# Side-chain substitutions in a minibinder against a sigma-70 family factor

The starting design was a helical minibinder of 84 residues, modelled with its first two helices lying against a bacterial sigma-70 family RNA polymerase sigma factor. Every structure and outcome described here was computed, and none was measured.

Target sequence: MREEIRRMFSEYQTREKELKILKFRITNFKGIEPDDVIKSMCLSGHEGEKVQTSGPSDRTASAALNYRRVADKLDDDLFDGLLEEYQKKKEEMDFFRFGISCLSGKLPEIITDMVIEGMEWQELSEKYEVSHSMIGKYRKKALEELETIYSIREHSDTAFMLS

Starting binder: GERERVRELVEELLDFLDELGFLSKDARRAVLETIRRLRRGRISPATAAAILARLRRVVKEEVERVRRARRRARRGRRRGRRSR

In silico complex, binder last:
Amino acid sequence: MREEIRRMFSEYQTREKELKILKFRITNFKGIEPDDVIKSMCLSGHEGEKVQTSGPSDRTASAALNYRRVADKLDDDLFDGLLEEYQKKKEEMDFFRFGISCLSGKLPEIITDMVIEGMEWQELSEKYEVSHSMIGKYRKKALEELETIYSIREHSDTAFMLS
Amino acid sequence: GERERVRELVEELLDFLDELGFLSKDARRAVLETIRRLRRGRISPATAAAILARLRRVVKEEVERVRRARRRARRGRRRGRRSR
Repeated sequence: MREEIRRMFSEYQTREKELKILKFRITNFKGIEPDDVIKSMCLSGHEGEKVQTSGPSDRTASAALNYRRVADKLDDDLFDGLLEEYQKKKEEMDFFRFGISCLSGKLPEIITDMVIEGMEWQELSEKYEVSHSMIGKYRKKALEELETIYSIREHSDTAFMLS
Repeated sequence: GERERVRELVEELLDFLDELGFLSKDARRAVLETIRRLRRGRISPATAAAILARLRRVVKEEVERVRRARRRARRGRRRGRRSR
């Protein structure tokens, strides 16, 4: 749990980019074409492989139908997996942002600048007129408070989002 | 074409999912199922758009209703409930 929060501090911006990439993959999902798979297998094995037959035959019509069924199933599984991963990552990022909003004092503002906006400590020190040592203390306090917030995560419901 | 409309609607449904956050588990589930059905061709783009529009209205009305009730309670009408 604490290690997960620390990873979010260091990886927030990378994870945001991963969400955008996942969203793009879901929106533009095309799947795997059975014919492209067959062509790829033939091309990769052209060394010592027998002469390819051009076009489908009556026997390959049944094989093509079987490949289509398998490809459709794999495509559905892949798409569902991407969507599930997107939802899981999105919920993790949403809860983290909610957790920051619950921090005491000026910590929501400071941690947003530090983690979400990616401000370096020198810039934070200048903006808030505090030492790097104080920036470190704010980060440590935020981690401690977030650990408490994460420990009660199972009570997250519609009421807290509307408050 | 239809492929382009499907792509646009999947993106709109994902955008709505992003807006929902923790707001409603039922709405999130409905969005995800709509995306799956649209992708698989089980519903038309027109049907998916109608579902999205309906979900937006229901969620918006629920949020507004709860926020108005919470504002009344927070403002603390003195003896705002007549128990006698």

From the binder's first helix, Leu14 packed against target Lys23, Ile26 and Tyr86, while Asp15 and Asp18 formed salt bridges with that lysine. In the following loop, binder Phe22 lay against target Glu91, Asp94, Phe95, Phe160 and Met161. The second helix set Leu32 and Ile35 around target Leu83, and its arginines paired with target Asp76, Asp80 and Glu91. The third helix touched the target's C-terminus.

## Gly21Asp, Phe22Tyr and Arg77Gly

Predicted affinity rose with this triple mutant, which became the running best. Binder Tyr22 kept the old ring's contacts with target Glu91, Asp94 and Phe95, but exchanged Phe160 and Met161 for Phe98, which binder Leu23 now also reached. Neither Asp21 nor Gly77 held a steady target contact, and the binder lost the salt bridges from Arg36 to target Asp80 and from Arg40 to target Asp76.

Tyrosine, a ring with a polar tip, plausibly suited this mixed aromatic and acidic patch, although the credit cannot be divided among the three substitutions.

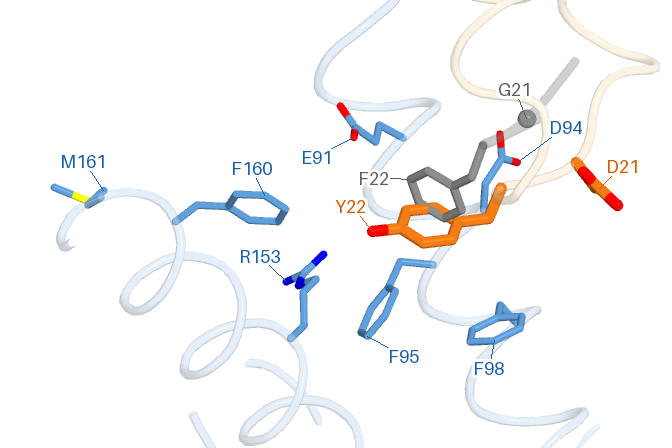
Phe22Tyr and Gly21Asp near target Glu91, Asp94, Phe95 and Phe98, with old side chains in gray, new ones in orange and target residues in blue. These views use one predicted model apiece and draw its polar contacts as dashes; the text counts only contacts that most of the models share.

## Asp15His

This mutant was expected to be a much weaker binder and was set aside. Binder Asp15 had formed a salt bridge with target Lys23; with histidine there, the complex could not be modelled reliably. A mostly neutral imidazole cannot replace a carboxylate's charge, so the lost pairing was the likely cause.

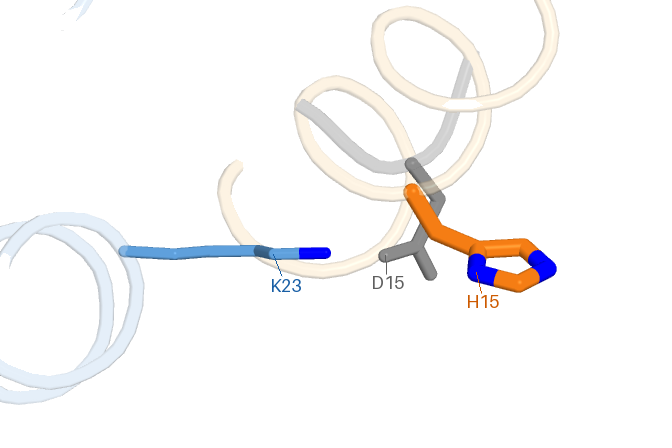
Asp15His beside target Lys23.

## Arg3Glu

Predicted affinity was lower than for the running best, so Arg3 stayed. That binder arginine had only grazed target Lys30, and the glutamate made no lasting contact, even though its charge might seem to suit a lysine. Farther off, binder Tyr22 lost target Glu91 and binder Leu23 lost target Phe98. The local contacts did not explain the decline.

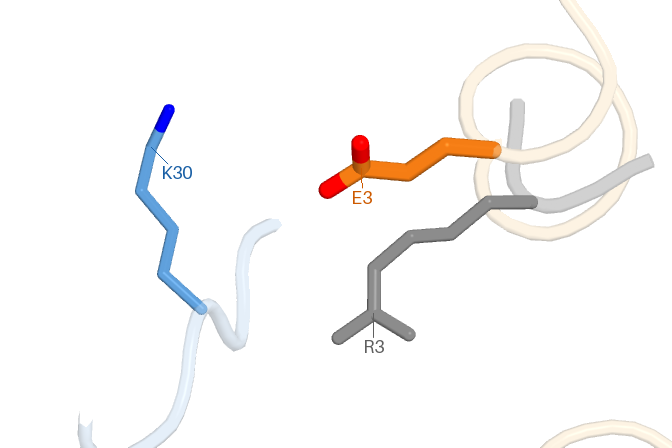
Arg3Glu near target Lys30.

## Glu2Ala, Tyr22Thr and Ile35Phe

Together these sent predicted affinity sharply down, and none was kept. No dependable pose emerged, leaving only the old contacts to reason from. Binder Glu2 had no steady partner. Threonine at 22 would remove the ring lying against target Phe95 and Phe98, while phenylalanine at 35 might crowd target Phe79 and Leu83, where isoleucine had fitted. Either could have done the damage.

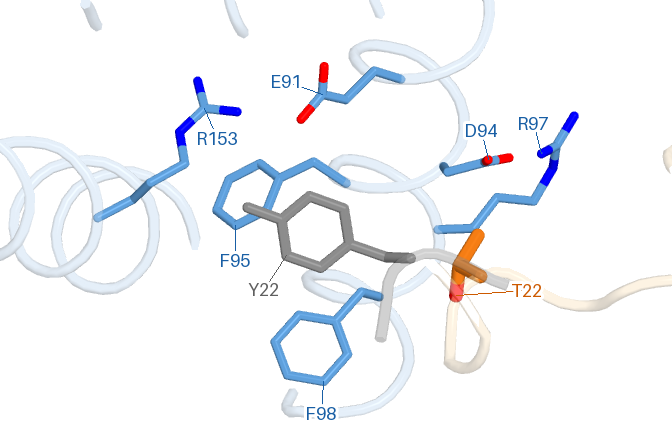
Tyr22Thr, laid onto the earlier design's pose, near target Glu91, Asp94, Phe95 and Phe98.

## Arg7Tyr, Glu11Ala and Leu14Lys

A far weaker binder was predicted for this mutant, which was discarded. Binder Arg7 and Glu11 had both rested on target Thr27, and Leu14 on target Lys23, Ile26 and Tyr86; the new side chains could not be placed with confidence. Lysine at 14 would bring a positive charge into a largely nonpolar site beside another lysine. That made it a natural suspect, though its effect was not isolated.

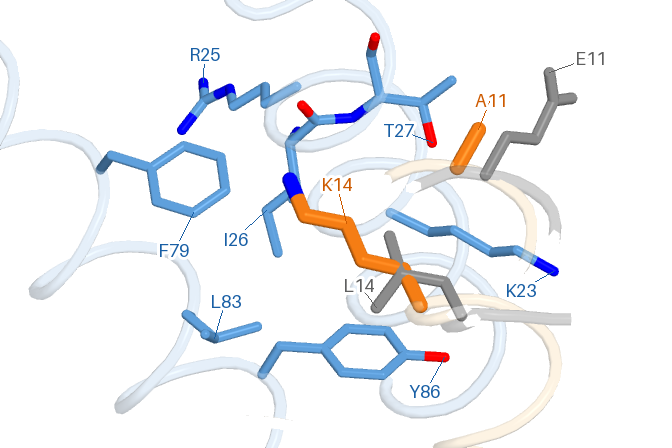
Leu14Lys and Glu11Ala, laid onto the earlier design's pose, near target Lys23, Ile26, Thr27 and Tyr86.

## Leu32Tyr

Predicted affinity was higher, and this mutant took over as the running best. The binder's leucine had packed against target Leu83 and Gln87; tyrosine kept both and extended to target Tyr86. Binder Asp18 traded its hydrogen bond with that Tyr86 for a salt bridge with target Lys90, while binder Leu17 and Tyr22 came away from target Tyr86 and Glu91, respectively. The broader ring probably covered this stretch of target helix more fully, with its hydroxyl tolerated among polar neighbours.

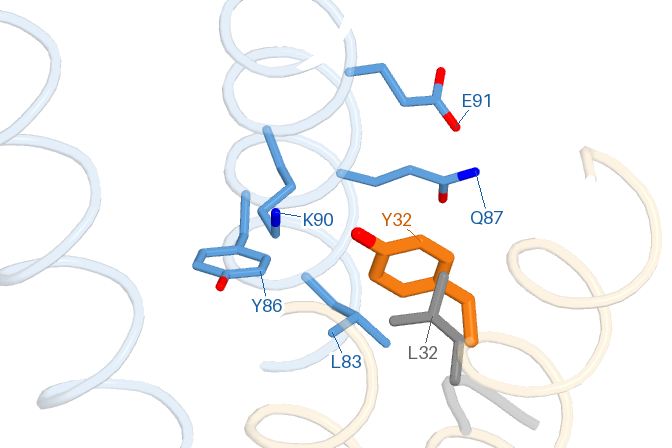
Leu32Tyr against target Leu83, Tyr86 and Gln87.

## Tyr32Lys

With lysine at this position, predicted affinity fell steeply, and the tyrosine was retained. The model offered no trustworthy arrangement to replace the ring's packing on target Leu83, Tyr86 and Gln87. A thin, flexible, charged side chain presumably made a poor cover for that surface, despite the target glutamates nearby.

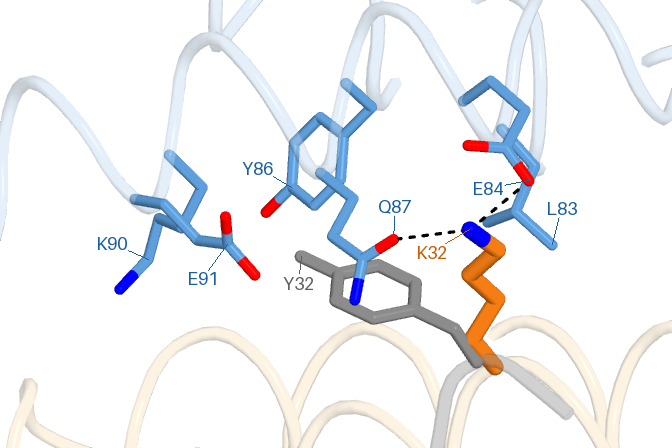
Tyr32Lys near target Leu83, Glu84, Tyr86, Gln87 and Glu91.

## Tyr32Ile

The isoleucine mutant was expected to bind more weakly and did not displace the running best. It still touched target Leu83 and Gln87 but no longer reached Tyr86. The surrounding contacts largely reverted to those seen with leucine, including loss of the bridge from binder Asp18 to target Lys90, and binder Arg36 left target Leu83. A smaller hydrophobic residue apparently sufficed to hold the pose without matching the ring.

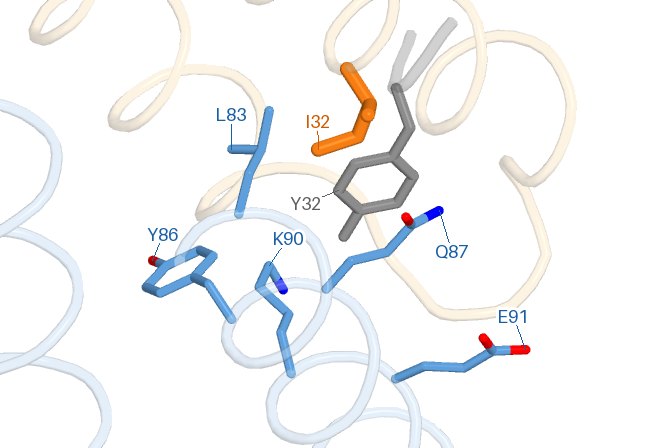
Tyr32Ile beside target Leu83, Tyr86 and Gln87.

## Arg7Lys

Predicted affinity was essentially unchanged, and the substitution was not carried forward. Binder Arg7 had by now only a glancing contact with target Thr27, whereas lysine packed against it and hydrogen-bonded to target Asn28. A hydrogen bond at an exposed edge competes with water, which may be why it brought no evident benefit.

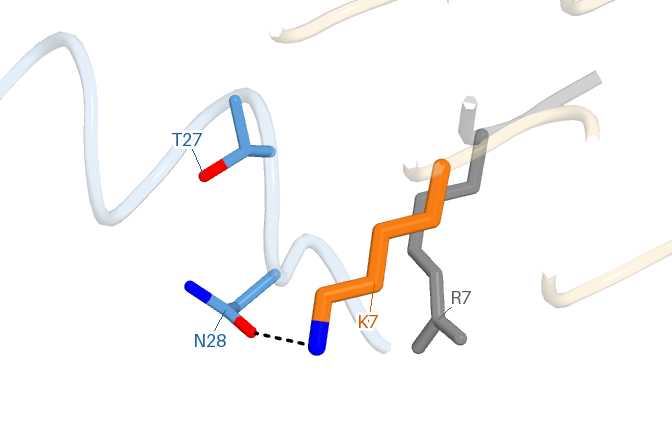
Arg7Lys near target Thr27 and Asn28.

## Arg28Ile

This mutant was predicted to bind about as well as the running best, which stayed in place. Binder Arg28 had formed a salt bridge with target Glu91, which isoleucine merely brushed. That particular ion pair therefore seemed to contribute little on balance.

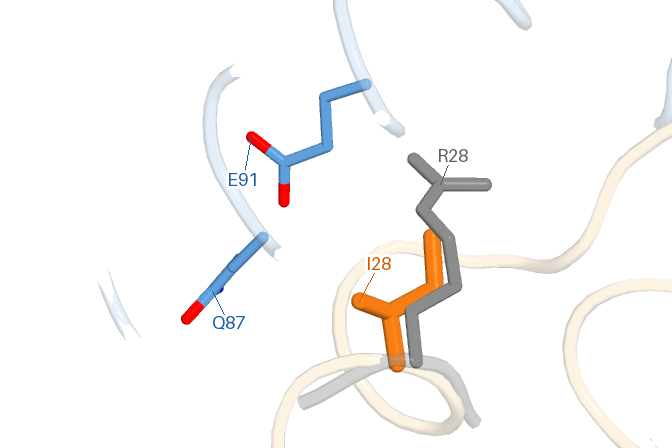
Arg28Ile near target Gln87 and Glu91.

## Glu11Asn, Tyr32Gln and Val66Leu

Predicted affinity dropped a long way, and all three were dropped with it. No credible pose showed what became of binder position 11 against target Thr27, or position 66 against target Leu162. Glutamine at 32 removed the ring from target Leu83, Tyr86 and Gln87, which could account for the result given that position's sensitivity, but the other substitutions may have contributed.

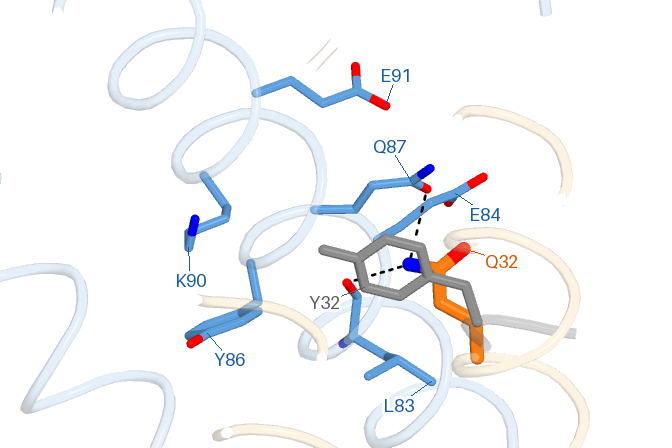
Tyr32Gln near target Leu83, Tyr86 and Gln87.

## Val66Ala

Shortening this side chain left predicted affinity about level, and the valine remained. Binder Val66 had packed on target Leu162, while alanine had no steady partner. The contact with the target's C-terminal end appeared dispensable.

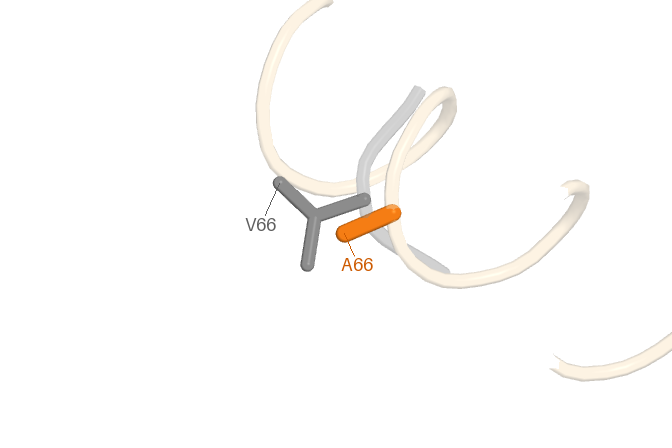
Val66Ala, with the old binder laid onto the new pose and no target residue close enough to be drawn.

## Arg28Lys

The lysine mutant was expected to be a stronger binder and became the new running best. Binder position 28 kept its positive charge but switched its salt bridge from target Glu91 to Asp94. In the adjacent loop, binder Tyr22 regained its packing on target Asp94 and Phe95, which had lapsed along the way, and binder Leu23 returned to target Phe98. Since isoleucine had done as well as arginine, charge alone was an unlikely explanation; the gain may have come from the new partner and a better-seated loop.

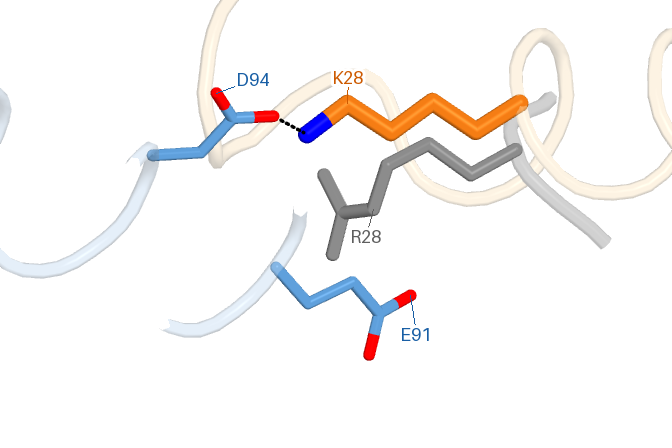
Arg28Lys with target Glu91 and Asp94.

## Leu14Arg

Predicted affinity was far lower, so the leucine was kept. Binder Leu14 had nestled among target Lys23, Ile26 and Tyr86, and with arginine no convincing complex was found. This single substitution agreed with the earlier mutant containing Leu14Lys, suggesting that the site does not accommodate a long, positively charged side chain.

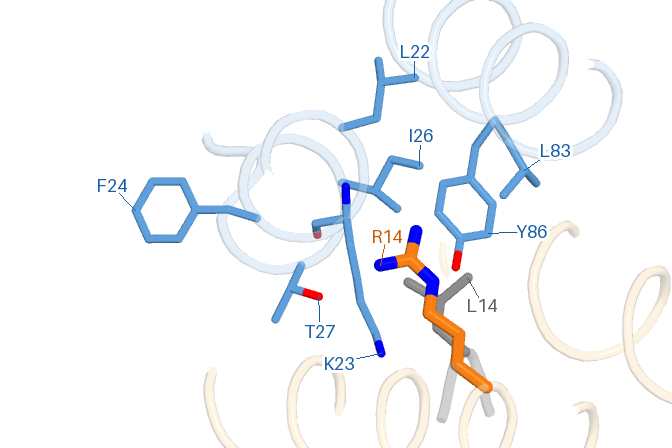
Leu14Arg, laid onto the earlier design's pose, near target Lys23, Ile26 and Tyr86.

## Tyr32Arg

Here the expectation was of a much weaker binder, and the running best stood. In that design binder Tyr32 packed on target Leu83 and Gln87; the arginine mutant had no reliable pose. Its guanidinium is flat like a ring, but, as with lysine, the charge was probably unwelcome over the target's leucine and near its Lys90.

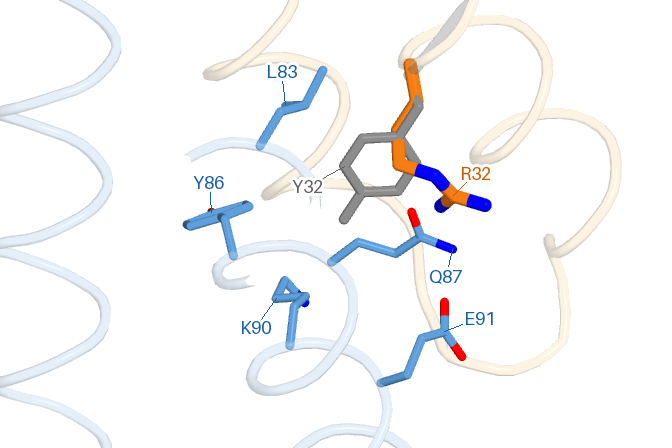
Tyr32Arg near target Leu83, Tyr86, Gln87 and Lys90.

## The final design and the target's preferences

The best design overall carried Gly21Asp, Phe22Tyr, Arg28Lys, Leu32Tyr and Arg77Gly. Its predicted affinity was far higher than that of the starting design, and its interface was modelled with confidence.

Final binder: GERERVRELVEELLDFLDELDYLSKDAKRAVYETIRRLRRGRISPATAAAILARLRRVVKEEVERVRRARRRARRGGRRGRRSR

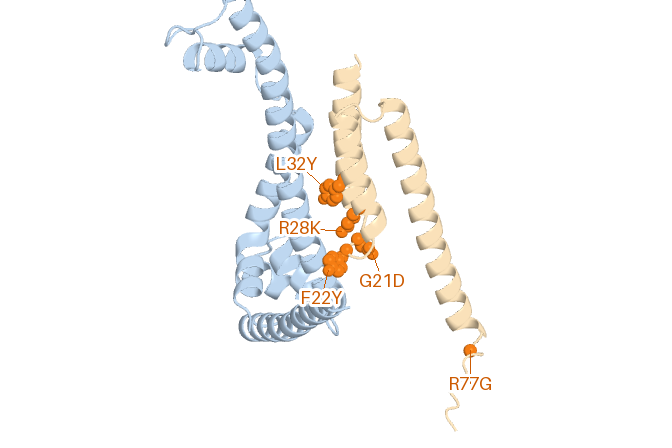
The whole final complex, with the target in pale blue, the binder in pale orange and side chains that differ from the start as orange spheres.

The predictions favored a hydrophobic centre bordered by matched charges. On the binder's first helix, that meant leucine at 14 against target Ile26 and Tyr86, aspartate at 15 for target Lys23, and aspartate at 18 for both Lys23 and Lys90. On the second, tyrosine at 32 did better over target Leu83 and Gln87 than leucine or isoleucine. Binder Ile35 covered target Phe79 and Leu83, and Arg39 and Arg40 paired with target Asp76 and Asp80, though none of these was varied alone.

Around the loop, the favored arrangement put binder Tyr22 and Leu23 on the target's Phe95 and Phe98 patch, with Lys28 reaching target Asp94. Binder positions 7 and 66 tolerated modest single changes. The predictions argued against positive charge at binder positions 14 and 32, against giving up the aspartate at 15, and, less severely, against glutamate at 3.